Biochemist: The target is a bacterial UPF0033 domain-containing protein, possibly just one domain of it, and the binder is a nanobody.

Target sequence: MTSLREKQPGQSVDIRGKICPYTLIDTRDSLKGLSRGQVLEVTCDYEPAAKNTIPNFCQKKGYPIEIIQEGDSLWKILIEKAD

Starting nanobody: QVQLVESGGGLVQPGGSLRLSCAASGFEDENIEFYEEGWFRQAPGQGLEAVAAIFSPDGSTYYADSVKGRFTISRDNSKNTLYLQMNSLRAEDTAVYYCAALVFYDSPYKDFFAYWGQGTLVTVSS

Here is the predicted structure of the unmutated complex.
């Protein structure tokens, strides 16, 4: 079983400094540019997006997700486009 | 079609209070869900600043450090109206205040759409 961390991202998006609704909108729009099976890497510094908004979006869409906290206010979020 | 309309802005003296409202209207389908909502502001010559947000599923809130303890975000679900109670206002709070919402449409796409209000001016001045 391969972790999303072991895949090279198909795209990266930096949403630091952004909040609702841009955190989700930018993430969703970046995922639209990927093919099924590719991974998006999101760099995020907004806790509600990293802990609530983005994970719940992925759950609703059925996208596998891994969240890596790299600091008190810094997250790397890996999302596999599953459709 | 969902529309957001802000109200409650105006001129107020330092130390005063205002309550901003953001009324949602125009939804025709009960299959919509207000997912995350927030208040933003833009002072003259500056970029857009996040002020407060509420994550509707569990009511979690966020506040910018500059407003913590003075501003309160809340929502009246029966009226689909978002509020920002602003207390102990300062000159630095002068800005156009905007509300925004992420709305989930369950059918047919299971997808999110963002909506913005037109803005309401808050001026804090002697």
């Amino acid at each position: 079983m391969t972790s999303l961390r072991e895949k090279q991202p198909g795209q990266s998006v930096d949403i630091r400094g952004k909040i609702c609704p841009y955190t989700l909108i930018d993430t969703r729009d970046s995922l639209k540019g990927l093919s099924r099976g590719q991974v998006l890497e999101v760099t995020c510094d907004y806790e509600p997006a990293a802990k609530n908004t983005i994970p719940n979006f992925c759950q609703k869409k059925g996208y596998p997700i891994e969240i890596i906290q790299e600091g008190d206010s810094l997250w790397k979020i890996l999302i596999e486009k599953a459709d | 079609q969902v529309q957001l309309v802000e109200s409650g802005g105006g001129l107020v003296q330092p130390g005063g209070s205002l309550r901003l409202s953001c009324a949602a209207s125009g939804f025709e389908d009960e299959n919509i869900e207000f997912y995350e909502e927030g208040w933003f502001r833009q002072a003259p010559g500056q970029g857009l600043e996040a002020v407060a947000a509420i994550f509707s599923p569990d009511g979690s809130t966020y506040y910018a450090d500059s407003v913590k303890g003075r501003f309160t975000i809340s929502r009246d679900n029966s009226k689909n109206t978002l509020y920002l109670q602003m207390n102990s206002l300062r000159a630095e709070d002068t800005a156009v205040y905007y509300c925004a919402a992420l709305v989930f449409y369950d059918s047919p796409y299971k997808d999110f759409f963002a909506y913005w209000g037109q803005g309401t001016l808050v001026t804090v001045s002697s």

Where do they meet?

Structural biologist: On a mostly helical face of the target. It includes hydrophobic Pro21, Leu24 and Phe57, basic Arg28 and Lys60, and polar Asn52, Thr53 and Asn56, with loops contributing Ile19, Cys20 and Tyr46. Numbering runs sequentially along each chain, with no antibody scheme. Every structure and outcome here is a computed prediction, plausible but untested by experiment.

Biochemist: Each mutant is made from, and compared with, the best design so far, our baseline. What does D111F in CDR3 do?

Structural biologist: It is computed to be unfavorable. The binder's Asp111 forms a salt bridge with target Arg28, while the mutant has no reliable pose. Phenylalanine cannot supply that charge, which may explain the loss.

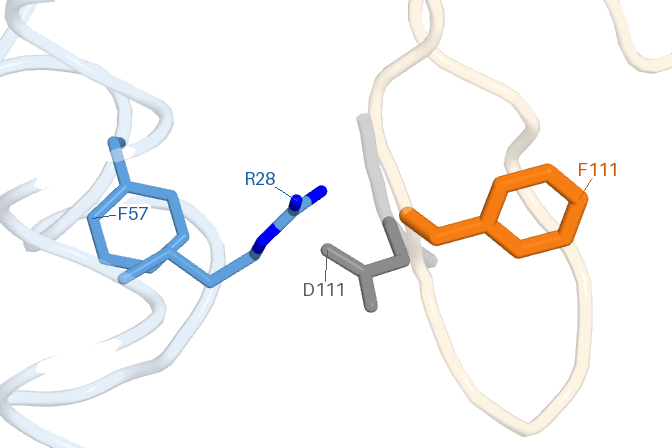
D111F near target Arg28 and Phe57, with the old side chain gray, the new one orange and target residues blue. Only one of the repeated predictions is pictured each time, with dashes for its possible hydrogen bonds; the description keeps to bonds found in a majority of the models.

Biochemist: What about F55L/K110R, in CDR2 and CDR3?

Structural biologist: The pair is computed to be favorable and becomes the baseline. Binder Phe55 rests against target Asn52, and Leu55 reaches Pro48 as well. Binder Lys110 only grazes target Lys61, and Arg110 brushes Lys60 and Lys61. Leucine may fit better, but this mutant cannot separate the edits.

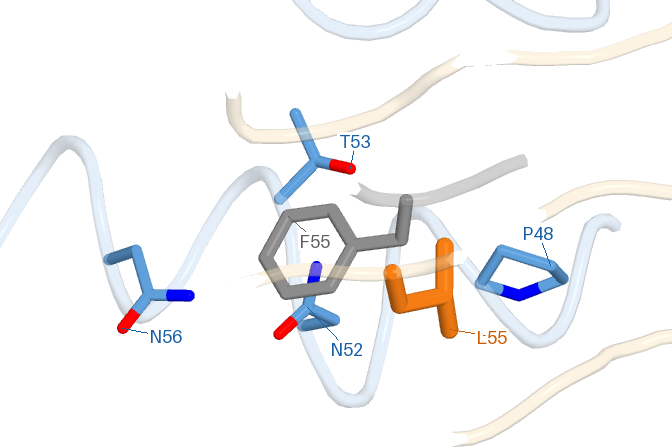
F55L with target Pro48, Asn52, Thr53 and Asn56.

Biochemist: And L102Y, in CDR3?

Structural biologist: That edit is computed to be unfavorable. Binder Leu102 sits against target Cys20, Leu24 and Thr53, and the tyrosine version cannot be placed with confidence. A larger ring with a polar tip may be hard to accommodate there.

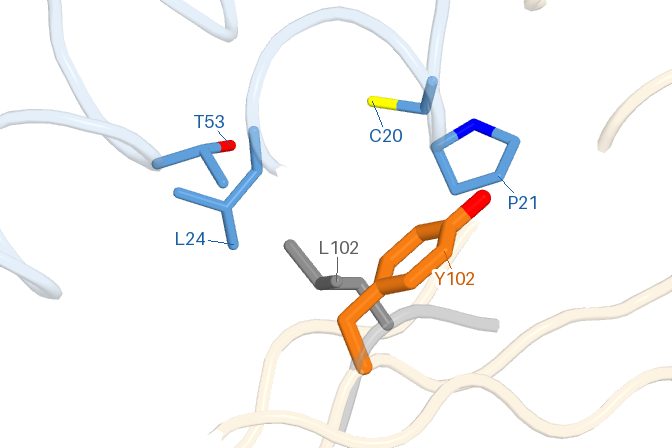
L102Y with target Cys20, Pro21, Leu24 and Thr53.

Biochemist: How does E36M/L55D, spanning CDR1 and CDR2, fare?

Structural biologist: It is computed to be unfavorable, with no dependable pose. Binder Glu36 touches target Cys20 and hydrogen-bonds to Tyr46 and Thr53, bonds that methionine is ill suited to make. Aspartate puts a charge where binder Leu55 meets target Pro48 and Asn52. Either edit could be responsible.

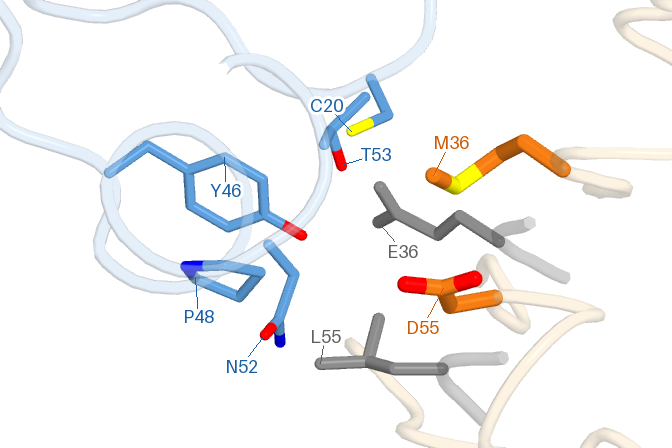
E36M/L55D with target Cys20, Tyr46, Pro48, Asn52 and Thr53.

Biochemist: What happens with Y62V/D111Q, in CDR2 and CDR3?

Structural biologist: Together they are computed to be strongly unfavorable. Binder Tyr62 lies against target Tyr46 and Pro48, while Asp111 only skims target Arg28 and Phe57 in this baseline. The mutant gives up both a broad ring and a charge, but its placement is too uncertain to show what happens at either spot.

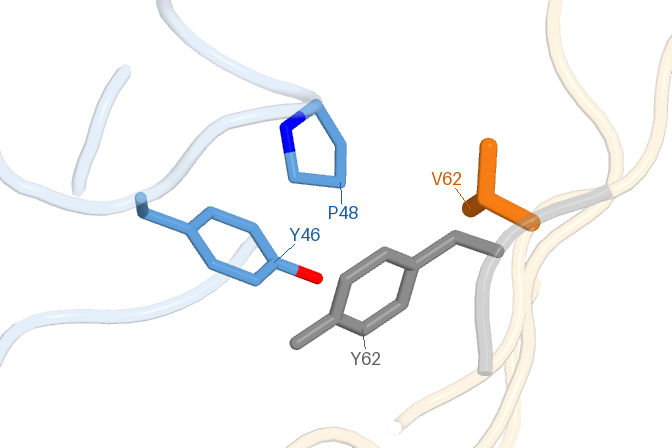
Y62V with target Tyr46 and Pro48.

Biochemist: And E36T/F112W, in CDR1 and CDR3?

Structural biologist: This mutant is computed to be unfavorable. The binder's shorter Thr36 loses the hydrogen bonds to target Tyr46 and Thr53, and hardly reaches Asn52 and Thr53. Binder Trp112 still covers target Leu24, Phe57 and Lys60, but lacks the backbone hydrogen bond to Arg28. Both losses could contribute.

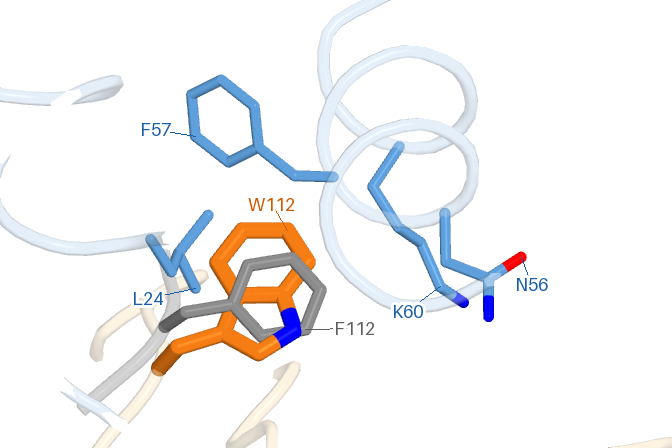
F112W with target Leu24, Asn56, Phe57 and Lys60.

Biochemist: What does Y62I do by itself?

Structural biologist: It is computed to be unfavorable. Binder Ile62 keeps target Pro48 but loses Tyr46. Elsewhere, binder Arg110 gains a backbone hydrogen bond to target Lys61, and Asp111 a salt bridge with target Lys32. These apparently fail to compensate, suggesting that the tyrosine's reach matters.

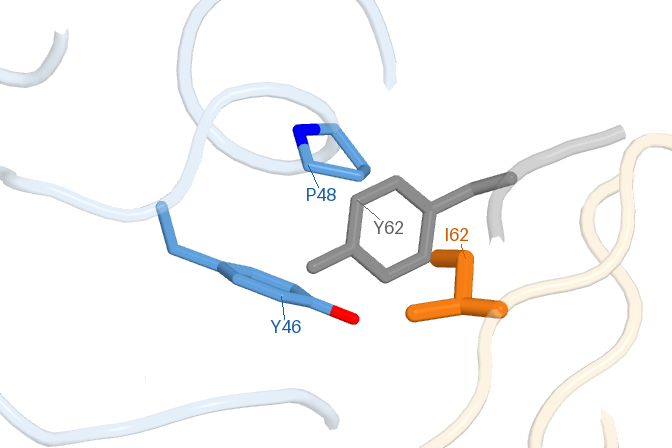
Y62I with target Tyr46 and Pro48.

Biochemist: How about F112L?

Structural biologist: Leucine there is computed to be unfavorable. It retains target Leu24, Phe57 and the backbone bond to Arg28, but loses Lys60. Binder Tyr62 and Phe104 also part from target Tyr46 and Lys60, respectively, although binder Tyr35 gains target Phe57 and Asp111 pairs with target Lys32. The smaller side chain may let the interface settle differently.

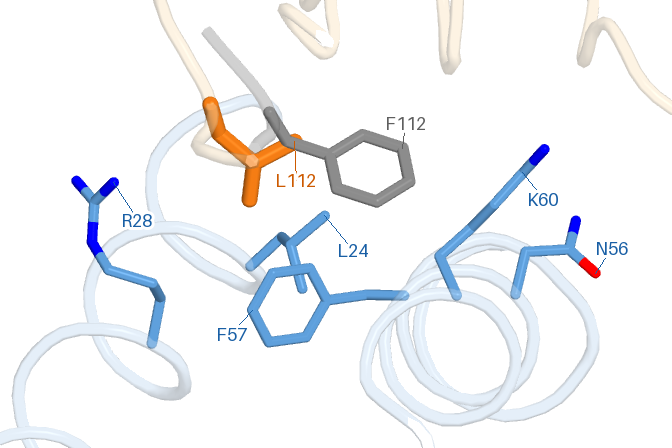
F112L with target Leu24, Arg28, Asn56, Phe57 and Lys60.

Biochemist: What does L55I give?

Structural biologist: The swap is computed to be unfavorable, and no trustworthy pose emerges. Isoleucine is similarly hydrophobic but branches nearer the backbone, so leucine's fit against target Pro48 and Asn52 probably depends on shape.

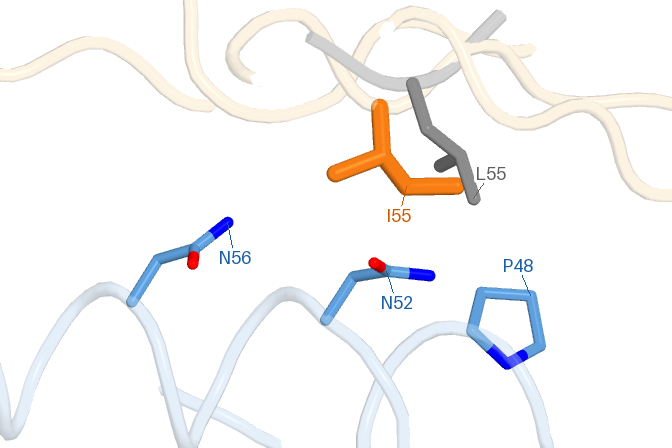
L55I with target Pro48, Asn52 and Asn56.

Biochemist: And D111E?

Structural biologist: This one is computed to be favorable and is carried forward. Where binder Asp111 only skims target Arg28 and Phe57, Glu111 makes a salt bridge with that arginine. The extra methylene plausibly brings the charge within reach. Meanwhile, the binder's framework Phe40 loses contact with target Cys20.

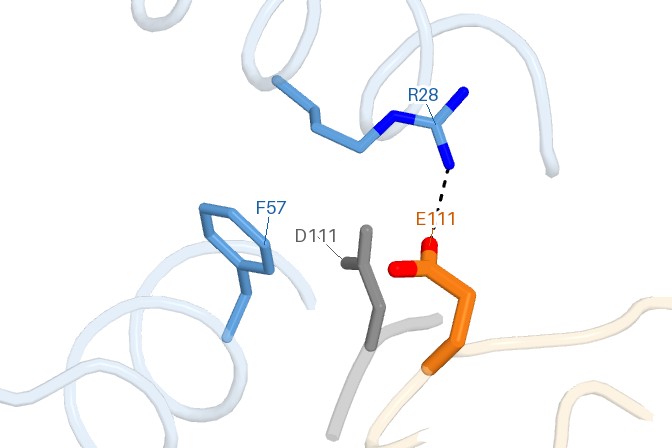
D111E with target Arg28 and Phe57.

Biochemist: What about P57R, in CDR2?

Structural biologist: It is computed to be roughly neutral, so the baseline stays. Binder Pro57 has no consistent partner, whereas Arg57 lies against target Asn52, Pro55 and Asn56, with a backbone hydrogen bond to Asn52 and a hydrogen bond to Asn56. Binder Glu36 and Ser56 gain hydrogen bonds too. The contacts do not explain why no benefit follows.

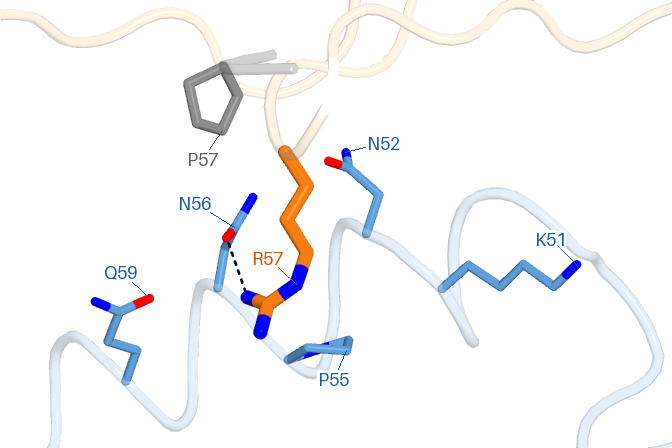
P57R, with the old binder laid onto the new pose, near target Lys51, Asn52, Pro55, Asn56 and Gln59.

Biochemist: What if L55F restores the original residue?

Structural biologist: The reversal is computed to be unfavorable. Binder Phe55 keeps target Asn52 but loses Pro48. Binder Glu36 trades its bond to target Tyr46 for one to Thr53, binder Tyr35 loses its backbone bond to target Asn52, and Leu102 leaves target Thr53. This isolates position 55 and supports leucine's contribution to the earlier pair.

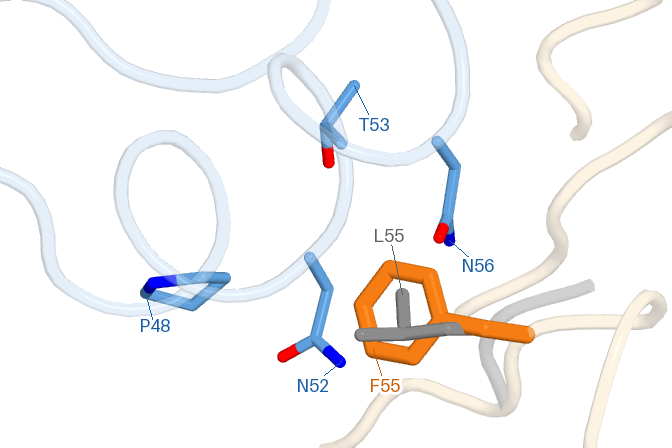
L55F, with the old binder laid onto the new pose, near target Pro48, Asn52, Thr53 and Asn56.

Biochemist: How does Y35D, in CDR1, fare?

Structural biologist: It is computed to be strongly favorable and joins the baseline. Binder Tyr35 leans on target Asn56 and has a backbone hydrogen bond to Asn52. Asp35 keeps that bond, nestles against target Thr53 and hydrogen-bonds to Asn52, Thr53 and Asn56. Binder Ser56 adds a backbone bond to target Asn56. A compact carboxylate seems well matched to this cluster of amide and hydroxyl donors.

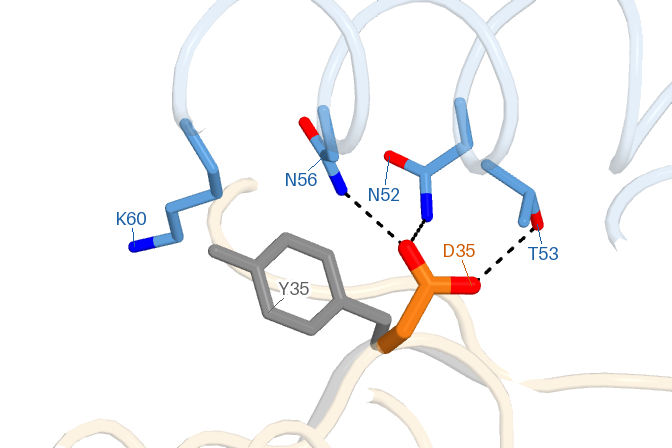
Y35D with target Asn52, Thr53, Asn56 and Lys60.

Biochemist: What does L102Y do on this baseline?

Structural biologist: Here it is computed to be strongly unfavorable. Binder Tyr102 keeps target Cys20 and adds Pro21, and the binder's Phe104 and Phe112 gain packing. However, binder Asp35 loses its bonds to target Asn52, and Glu33 its salt bridge with target Lys60. The bulkier ring may push CDR1 out of position.

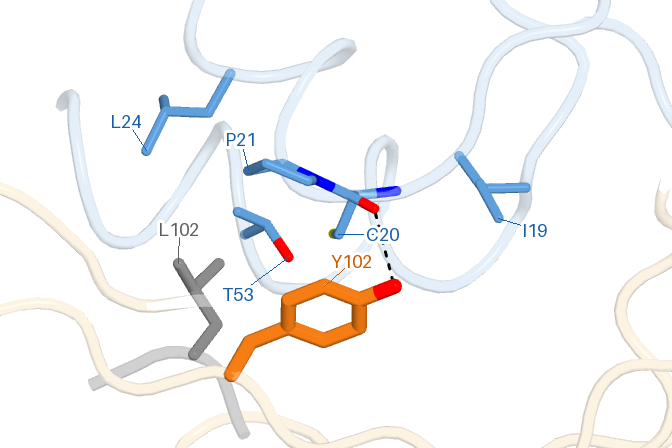
L102Y with target Ile19, Cys20, Pro21, Leu24 and Thr53.

Biochemist: And D35T?

Structural biologist: Threonine is computed to be strongly unfavorable. It preserves the backbone bond to target Asn52 and the packing against Thr53, but aspartate's other hydrogen bonds vanish. Binder Ser56 also loses its backbone bonds to target Asn52 and Asn56. Being small and polar appears insufficient.

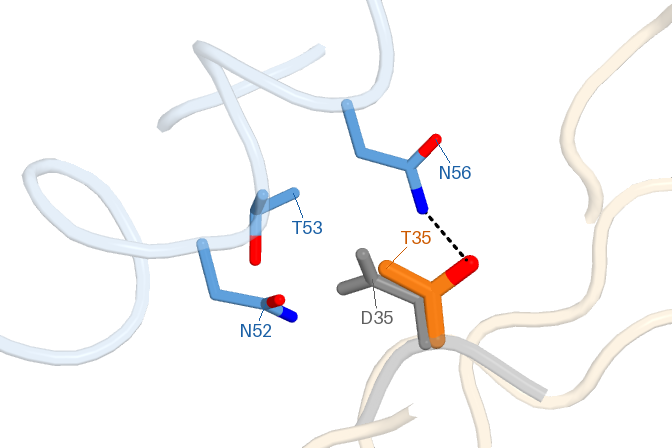
D35T with target Asn52, Thr53 and Asn56.

Biochemist: What about D35L?

Structural biologist: It is computed to be unfavorable. Binder Leu35 touches target Asn56 and keeps the backbone bond to Asn52, much as tyrosine does, while binder Ser56 loses its backbone bond to target Asn56. Leucine resembles aspartate in outline, which points to the carboxylate's hydrogen bonding as the useful feature.

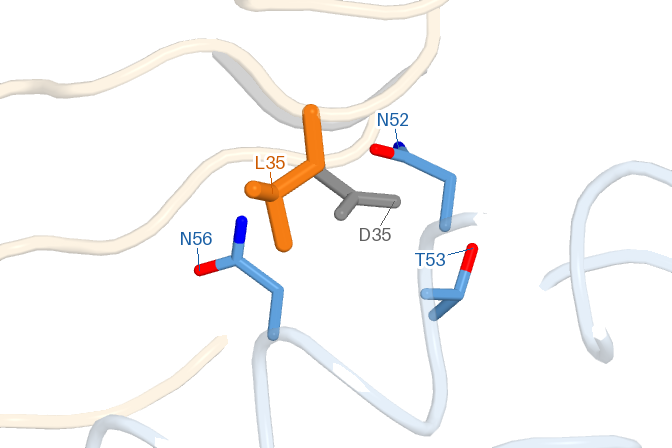
D35L with target Asn52, Thr53 and Asn56.

Biochemist: How does F112H turn out?

Structural biologist: That mutant is computed to be strongly unfavorable. Binder Phe112 spans target Leu24 and Phe57, while histidine holds only Leu24. Binder Asp35 also loses hydrogen bonds to target Asn52 and Thr53, along with its packing against Thr53. A smaller, polar ring probably suits this hydrophobic patch poorly, with effects that spread to CDR1.

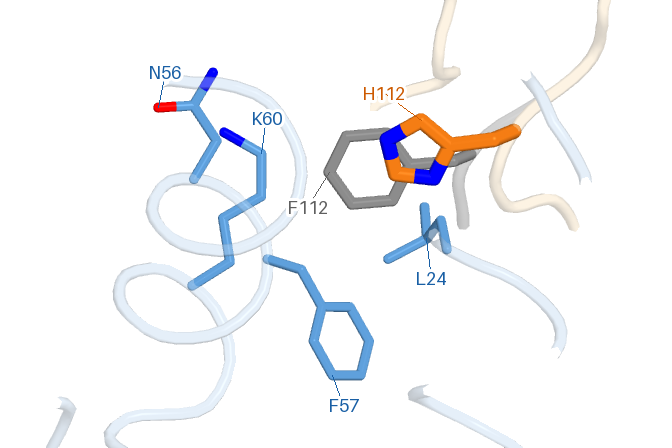
F112H with target Leu24, Asn56, Phe57 and Lys60.

Biochemist: What if E111D restores the original residue?

Structural biologist: The return is computed to be favorable and sets the new baseline. Both residues form the salt bridge with target Arg28. With aspartate, binder Phe104 gains target Leu24, Asn56 and Phe57, while Arg110 loses a hydrogen bond to the backbone of target Lys60. Y35D is the only edit kept since the opposite swap, so it may have shifted which length fits best.

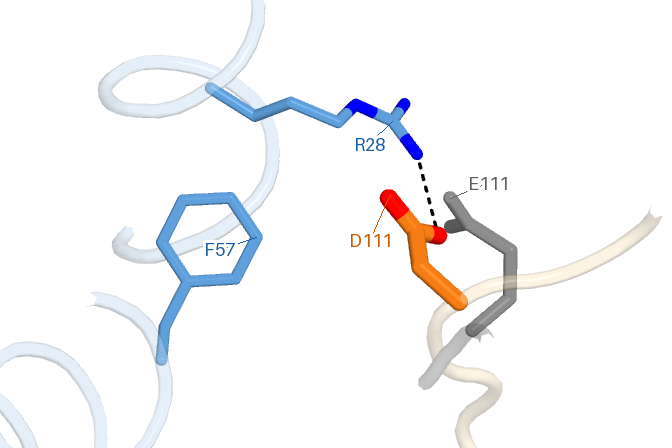
E111D with target Arg28 and Phe57.

Biochemist: And E33A/F104L, in CDR1 and CDR3?

Structural biologist: The combination is computed to be unfavorable. Binder Ala33 loses the salt bridge with target Lys60. Binder Leu104 keeps target Asn56 and Lys60 but no longer reaches Leu24 or Phe57. Binder Asp111 gains packing against target Arg28 and Phe57 and a salt bridge with Lys61, apparently too little to compensate. Neither edit can be singled out.

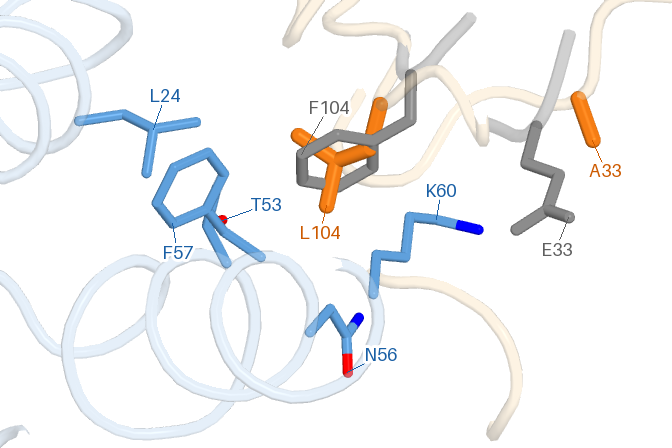
E33A/F104L with target Leu24, Thr53, Asn56, Phe57 and Lys60.

Biochemist: Which design comes out best overall?

Structural biologist: The one carrying Y35D/F55L/K110R, with binder position 111 back at aspartate. It is computed to be far more favorable than the start, and its interface is predicted with confidence.

Final nanobody: QVQLVESGGGLVQPGGSLRLSCAASGFEDENIEFDEEGWFRQAPGQGLEAVAAILSPDGSTYYADSVKGRFTISRDNSKNTLYLQMNSLRAEDTAVYYCAALVFYDSPYRDFFAYWGQGTLVTVSS

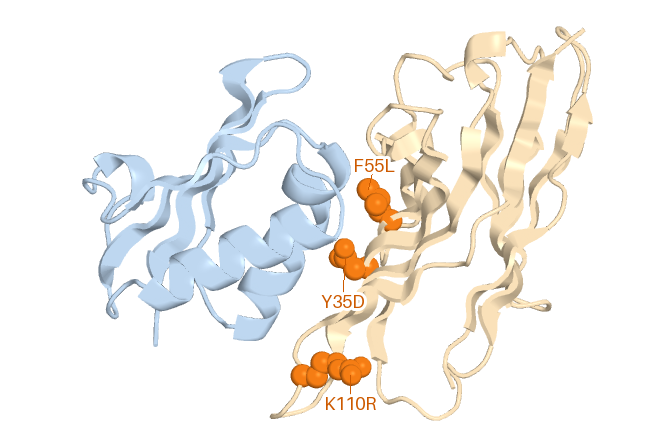
The whole final complex, with the target pale blue, the binder pale orange and the side chains changed by Y35D/F55L/K110R as orange spheres.

Biochemist: So what does this target want from a binder?

Structural biologist: The predictions favor aspartate at binder position 35, hydrogen-bonding to target Asn52, Thr53 and Asn56, over tyrosine, threonine or leucine. Around it they favor particular hydrophobic shapes on the binder: Leu55 against target Pro48 and Asn52, Tyr62 across target Tyr46 and Pro48, Leu102 beside target Cys20, and Phe112 over target Leu24 and Phe57. They also favor an acid at binder position 111 facing target Arg28, with the better length depending on the rest of the design.

The binder's Glu33, Glu36 and Phe104 look worth keeping, though each is changed only alongside another edit, and Arg110 has no separately established benefit. The predictions argue against tyrosine at binder position 102, phenylalanine or isoleucine at 55, and smaller replacements for the rings at 62 and 112. Extra contacts alone, as with arginine at binder position 57, need not improve predicted binding.